Designing a nanobody against a molybdopterin synthase sulfur carrier subunit

The target was the molybdopterin synthase sulfur carrier subunit from Candidatus Marsarchaeota group 1, or possibly one domain of it.

Target sequence: MKVRVKYFARVKEETSLGEEEFELSSGEKLSELLQRVLQKHPSLKSILLDEKGELKKGYQLFKNGKNSLKDEVLSDGDVVAIIPPVAGG

Starting nanobody, numbered sequentially along the chain: QVQLVESGGGLVQAGGSLRLSCAASGSISNIIMVGWYRQAPGKQRELVATIFLGSLIDYADSVKGRFTISRDNAKNTVYLQMNSLKPEDTAVYYCRHLVDGPPGAREYWGQGTQVTVSS

Predicted complex (target, then binder):
Amino acid sequence: MKVRVKYFARVKEETSLGEEEFELSSGEKLSELLQRVLQKHPSLKSILLDEKGELKKGYQLFKNGKNSLKDEVLSDGDVVAIIPPVAGG
Amino acid sequence: QVQLVESGGGLVQAGGSLRLSCAASGSISNIIMVGWYRQAPGKQRELVATIFLGSLIDYADSVKGRFTISRDNAKNTVYLQMNSLKPEDTAVYYCRHLVDGPPGAREYWGQGTQVTVSS
């Protein structure tokens, strides 16, 4: 199955991509997609993950325009967005 | 710099309709999401409806089938058509724009418009 990942702000700058497509196996979840992203773009580890290896506070994963509050299973054609923290203004 | 001005709120009887507008001043590019949120007395602000990346629409379960979000790009205006209003829809409604930009996203909120639904 194919899913698209949308990149913004510092993540977009680091990858030089606004979006990227990944080929996944059936039954893969958001956490596994994130690992694929980090494997392809290792420099994102320090941007996205804290010292415990968890997603930094302020980053959100959206699936199909909805904030994903749990590790959801992905489907063919899903759009996943890595939403950056809101910058202090 | 963006300013958001909501309008269209007011007092309406249950079963009635209102249309909220959120006009954005200035030029806006790189929109991640626009939407409407509401806050009832004593409750946390909750998502009502959003348009993500110009096309992916999400609604709170409590408003599906009754509310419709839309955007007029030429007027830089986001709308919320609210039909079949219920007393539990009473809240201050806030417009939000989330805009992409380094180093992070920029968040803009309007001042809010009161919607009161009488039984």

All structures and binding outcomes here were computed, and none was measured in an experiment.

The first mutant, D58E in the nanobody's CDR2, was predicted to impair binding. D58 had rested against the target's K66, whereas glutamate only grazed K66 and its neighbour G65. The charge was unchanged, so the extra length probably fitted this loop less well.

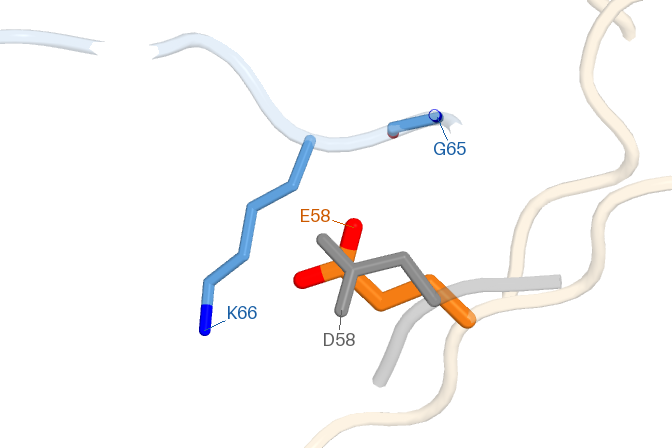
D58E beside the target's G65 and K66, with the old side chain in gray, the new one in orange and target residues in blue. The close-ups each come from a single predicted structure, whose polar contacts are dashed; some don't hold up in repeat predictions, and the text doesn't count them.

Combining D58L with E107I in CDR3 was also expected to reduce affinity. Leucine made no lasting contact with the target, while isoleucine lay against the target's V86 as glutamate had. Elsewhere, binder F52 lost touch with target I83, and the salt bridge from binder D100 to target K12 disappeared. Either substitution could have been responsible.

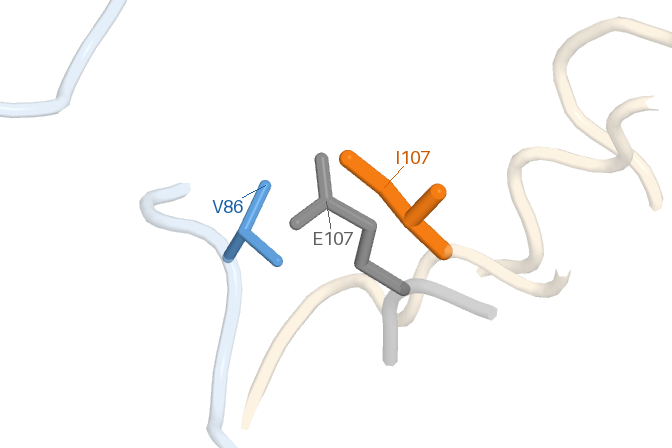
The E107I substitution next to the target's V86.

D58R alone was predicted to be harmless, though no improvement, and was not kept. Arginine still leaned on the target's K66, and the contact with target V86 passed from binder E107 to A105. Since reversing the charge cost nothing evident, attraction between the aspartate and that lysine seemed to matter little.

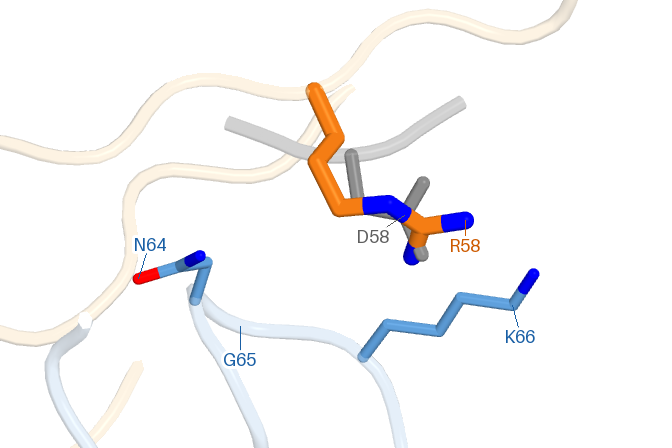
D58R with the target's N64, G65 and K66.

For F52G with L56A, both in CDR2, the predicted effect was strongly negative. F52 had covered the target's F62, G65, A81 and I83, and L56 had sat against target N64. The mutant could not be placed on the target with confidence. Removing a ring from a largely nonpolar patch is a plausible cause, though the shortened leucine may have contributed.

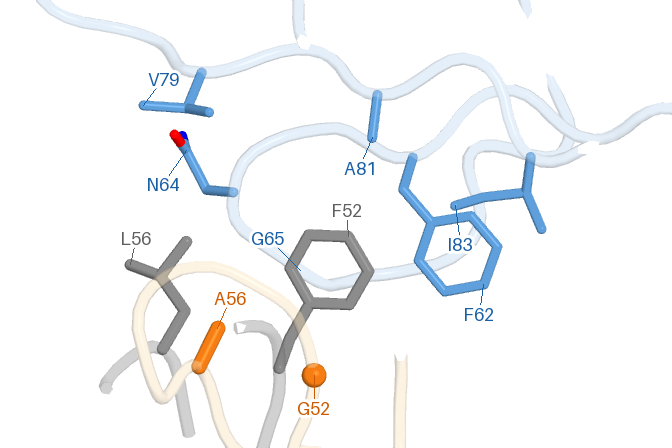
F52G and L56A with the target's F62, N64, G65, V79, A81 and I83.

I32W in CDR1, paired with L56S, was predicted to impair binding severely. I32 had lain against the target's F8 and L56 against its N64, but no reliable complex emerged for the mutant. Tryptophan may have been too bulky beside F8, or serine too small and polar to replace leucine.

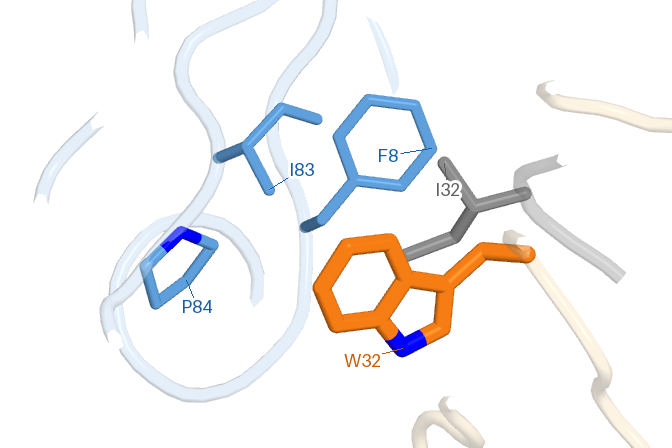
I32W near the target's F8, I83 and P84.

The pair I32R and A105N was expected to reduce affinity sharply. Again the binding geometry was too uncertain to read new contacts from. Arginine put a charge where I32 had met the ring of target F8, a setting that usually suits hydrocarbon. Asparagine replaced an alanine whose backbone hydrogen-bonded to the backbone of target P85 and A87, and its share of the loss was unclear.

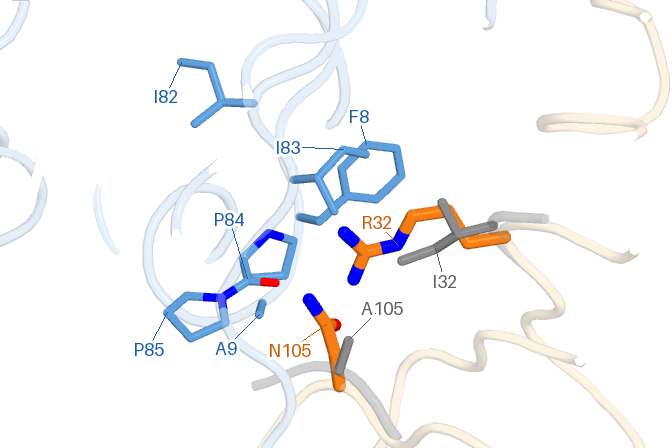
A105N and I32R laid onto the earlier design's pose, with the target's F8, A9 and I82 through P85.

L56F left predicted binding about where it was. Phenylalanine kept leucine's contact with the target's N64 and also reached G65 and V79. There was apparently room for a ring, but touching more of the target brought no clear benefit, and leucine stayed.

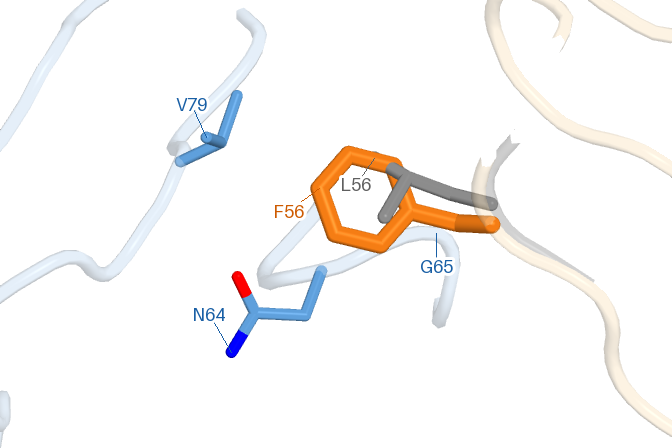
L56F alongside the target's N64, G65 and V79.

D100G in CDR3 was predicted to be very harmful. The aspartate had nestled against the target's F8, hydrogen-bonded to the backbone of A9 and formed a salt bridge with K12. With glycine, no trustworthy binding arrangement was found. As a lone substitution, this marked D100 as important, probably as an anchor, although glycine may also have made the loop floppier.

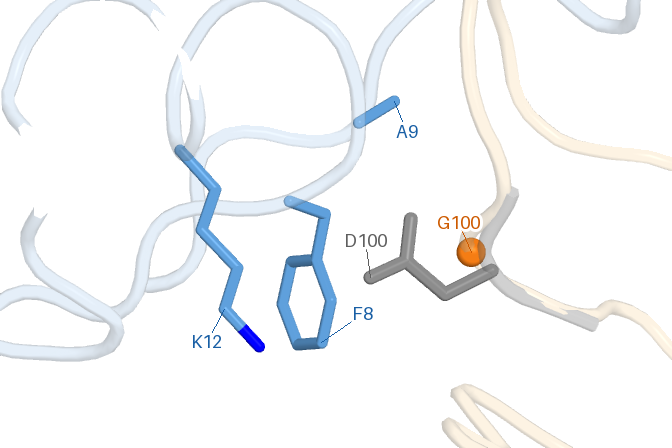
D100G with the target's F8, A9 and K12.

P103Y, further along CDR3, was predicted to improve binding, and this mutant became the best design so far. Proline had only brushed the target's A9 and R10, and tyrosine just as lightly brushed A9 and A87, so the contacts did not explain the gain. Releasing proline's constraint on the backbone may have let the loop settle differently.

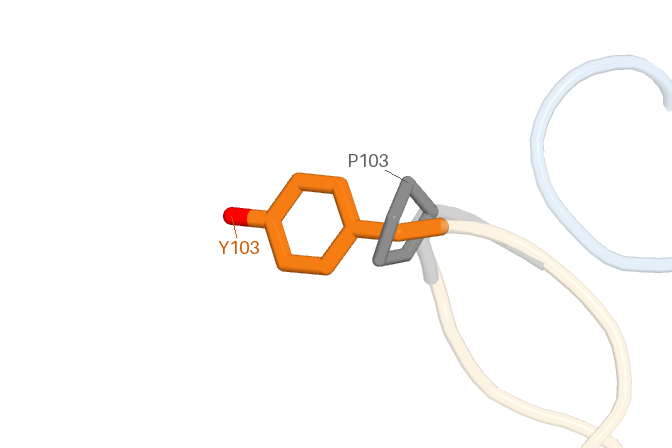
The P103Y substitution, with no target residue close enough to be drawn.

L56F, tried again with Y103 in place, had a neutral predicted effect. Leucine by now reached the target's V79 as well as N64, so the ring added only G65. It was again left out.

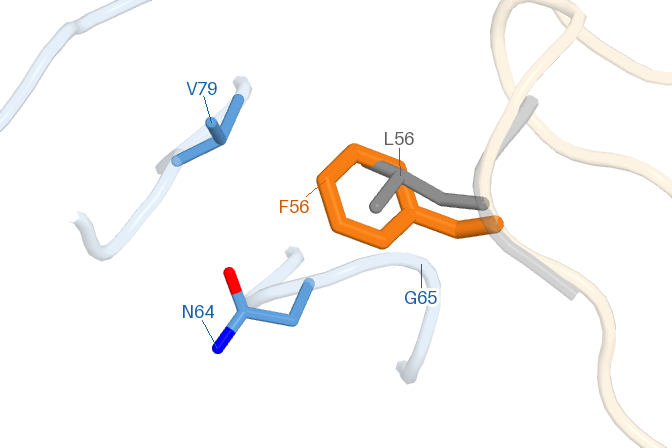
L56F in the Y103 design, with the target's N64, G65 and V79.

With D58F, the predicted effect was negative. Phenylalanine lay against the target's K66 just as aspartate had, so the contacts offered no clear reason. A nonpolar ring may have been a poor match for a loop lined with polar groups.

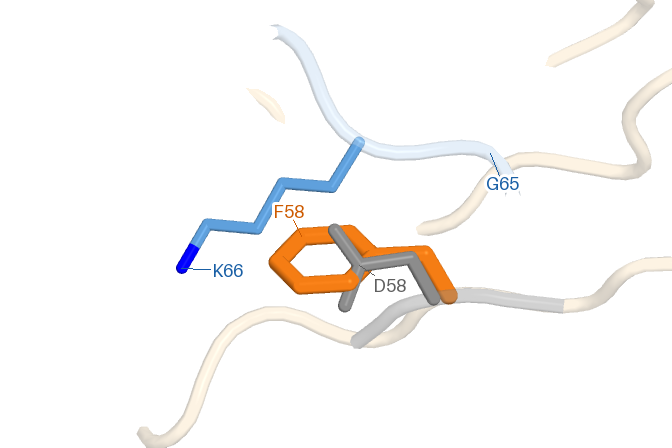
D58F beside the target's G65 and K66.

D58N was expected to enhance affinity, and it joined Y103 in the best design so far. In place of aspartate's contact with target K66, asparagine hydrogen-bonded to the backbone of target N64 and G65. The two side chains are almost the same size, but an amide can donate hydrogen bonds to backbone carbonyls and a carboxylate cannot. That ability, on a short side chain, probably accounted for the gain.

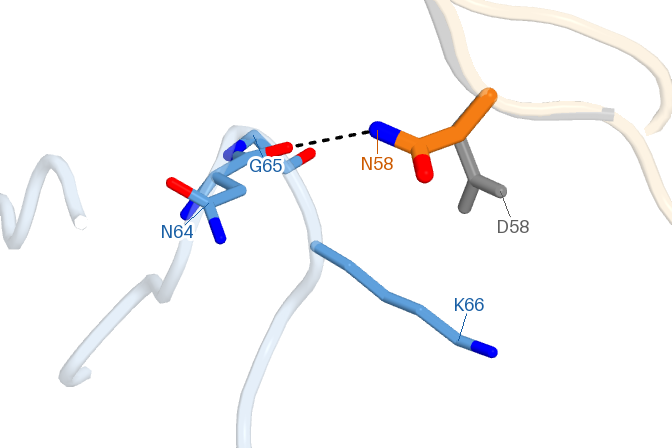
D58N with the target's N64, G65 and K66.

G104W together with A105M was predicted to be helpful, and both were carried forward. G104 had merely skimmed the target, whereas tryptophan settled onto its P85 and A87. Methionine kept alanine's backbone hydrogen bonds to those two residues and added side-chain contact with target F8, P84, P85 and V86. Filling out this nonpolar surface was a likely source of the gain, though it could not be assigned to either substitution.

Other contacts shifted in the same mutant. Binder Y103 now lay against and hydrogen-bonded to target R10, taking over a backbone pairing from binder P102. In CDR2, F52 lost its contact with target I83, and N58 lost its bond to target G65.

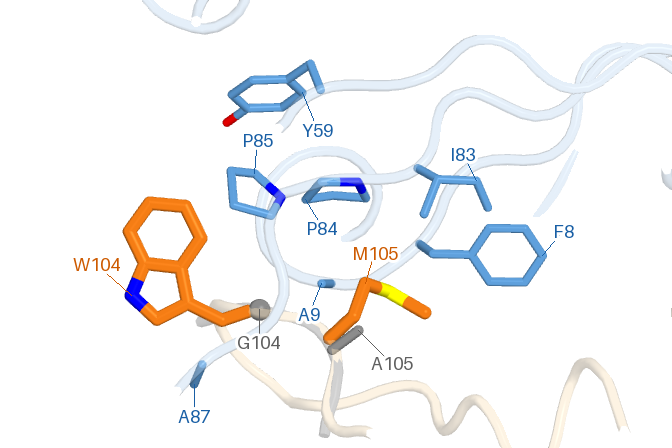
A105M and G104W with the target's F8, A9, Y59, I83, P84, P85 and A87.

Y103G with W104G was predicted to impair binding. Y103's hold on target R10 was gone, as was W104's on P85 and A87, and the glycines barely reached the target. Binder M105 picked up target A9 but lost F8 and P85, including the backbone bond to P85, while binder F52 regained target I83. Adjacent glycines may have loosened the loop as well as stripping its rings.

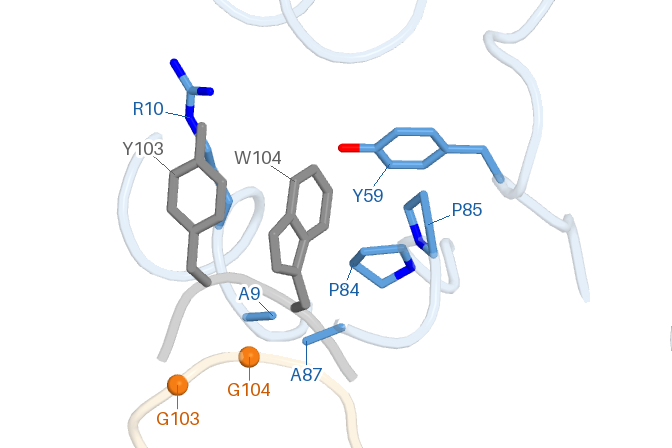
W104G and Y103G with the target's A9, R10, Y59, P84, P85 and A87.

S55E with R106L made little difference to expected affinity, and neither was kept. S55 had no regular partner, and glutamate only just reached the target's R4. Leucine grazed target V86, as arginine had, and also A87. Both positions seemed to lie at the fringe of the interface.

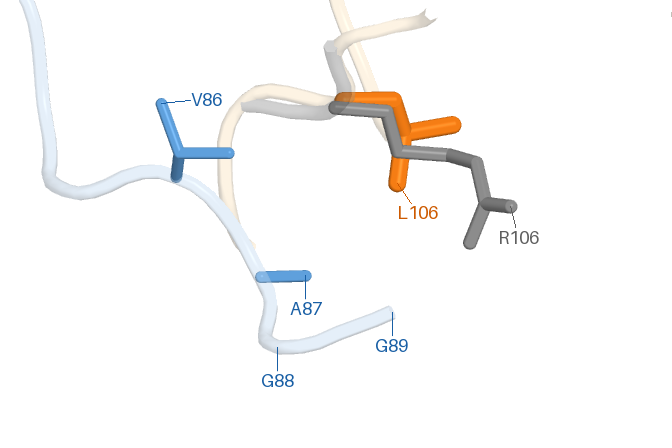
R106L near the target's V86, A87, G88 and G89.

P102K was predicted to be harmless but no better, so proline remained. P102 had lightly touched the target's A9, R10 and E13, while lysine lay against E13 and paired its backbone with that of R10. Binder F52 gained target I83 and binder N58 gained target K66, but Y103 lost a hydrogen bond to R10. These changes may have offset one another, and no salt bridge to E13 appeared.

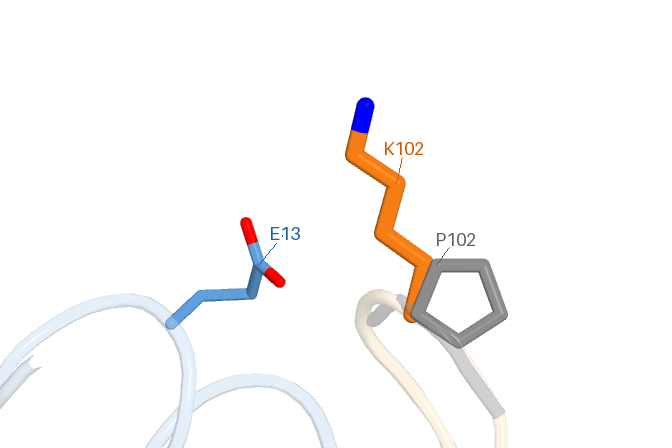
P102K beside the target's E13.

N58D with Y103G left predicted binding essentially unchanged and was not adopted. Aspartate gave up the bond to target N64 and returned to K66. Glycine kept the backbone pairing with target R10 and gained a backbone hydrogen bond to E13, and binder F52 regained target I83. The contacts did not fully explain why undoing the helpful D58N cost nothing here. The result did suggest that the tyrosine ring was dispensable with W104 present, and that losing W104 had mattered in the double-glycine mutant.

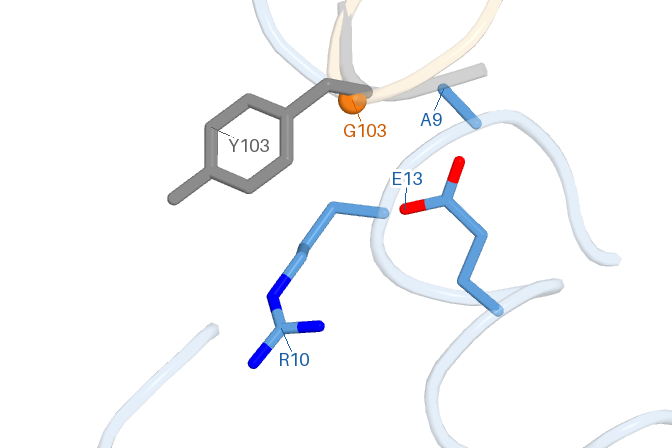
Y103G with the target's A9, R10 and E13.

I32Y with N58Q was expected to reduce affinity greatly. Tyrosine kept isoleucine's contact with target F8 and extended to A81 and I83. Glutamine retained the bond to the backbone of target N64 and pressed against N64, G65 and K66. Binder M105 gained target I83, but binder M33 came away from target F62. The longer side chains may have disturbed the fit despite the added contacts, and either could have been to blame.

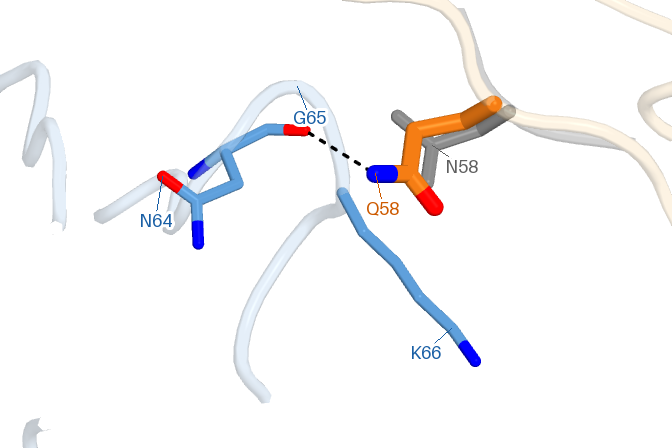
N58Q with the target's N64, G65 and K66.

The best design overall carried D58N, P103Y, G104W and A105M. It was predicted to bind far better than the starting nanobody, with a confidently modelled interface.

Final sequence: QVQLVESGGGLVQAGGSLRLSCAASGSISNIIMVGWYRQAPGKQRELVATIFLGSLINYADSVKGRFTISRDNAKNTVYLQMNSLKPEDTAVYYCRHLVDGPYWMREYWGQGTQVTVSS

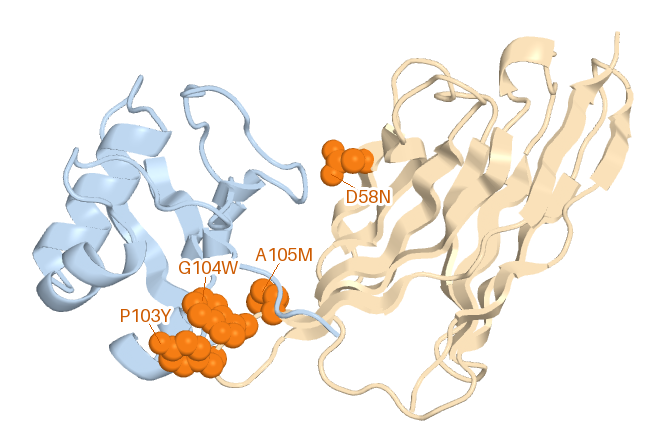
The final complex, with the target in pale blue, the nanobody in pale orange and the side chains that differ from the start as orange spheres.

The predictions favor a binder that covers the target's nonpolar surface around F8, F62 and A81, using I32, M33, F52 and L53. They favor keeping a compact hydrophobic residue at binder position 32 and a ring at 52. Every mutant that enlarged the first or removed the second fared far worse, although each carried another substitution. Position 56, facing target N64 and V79, accepted leucine or phenylalanine, while small residues there appeared only in strongly disfavored pairs.

Among the polar contacts, the clearest preference is for aspartate at binder position 100, where it meets the target's A9 backbone and K12, and glycine there is to be avoided. At 58 the predictions favor asparagine bonding to the backbone of target N64, though its advantage over aspartate was not seen alongside G103. Arginine was tolerated there, while glutamate and phenylalanine were disfavored, as were pairs containing leucine or glutamine.

In the rest of CDR3, the predictions favor large nonpolar side chains, W104 and M105 together, over the target's P84 to A87 stretch, with the backbone bonds from position 105 preserved. Position 103 seems to serve through its backbone pairing with target R10, with less need for a particular side chain, but glycine at both 103 and 104 is best avoided. Extra contacts alone did not reliably improve predicted binding.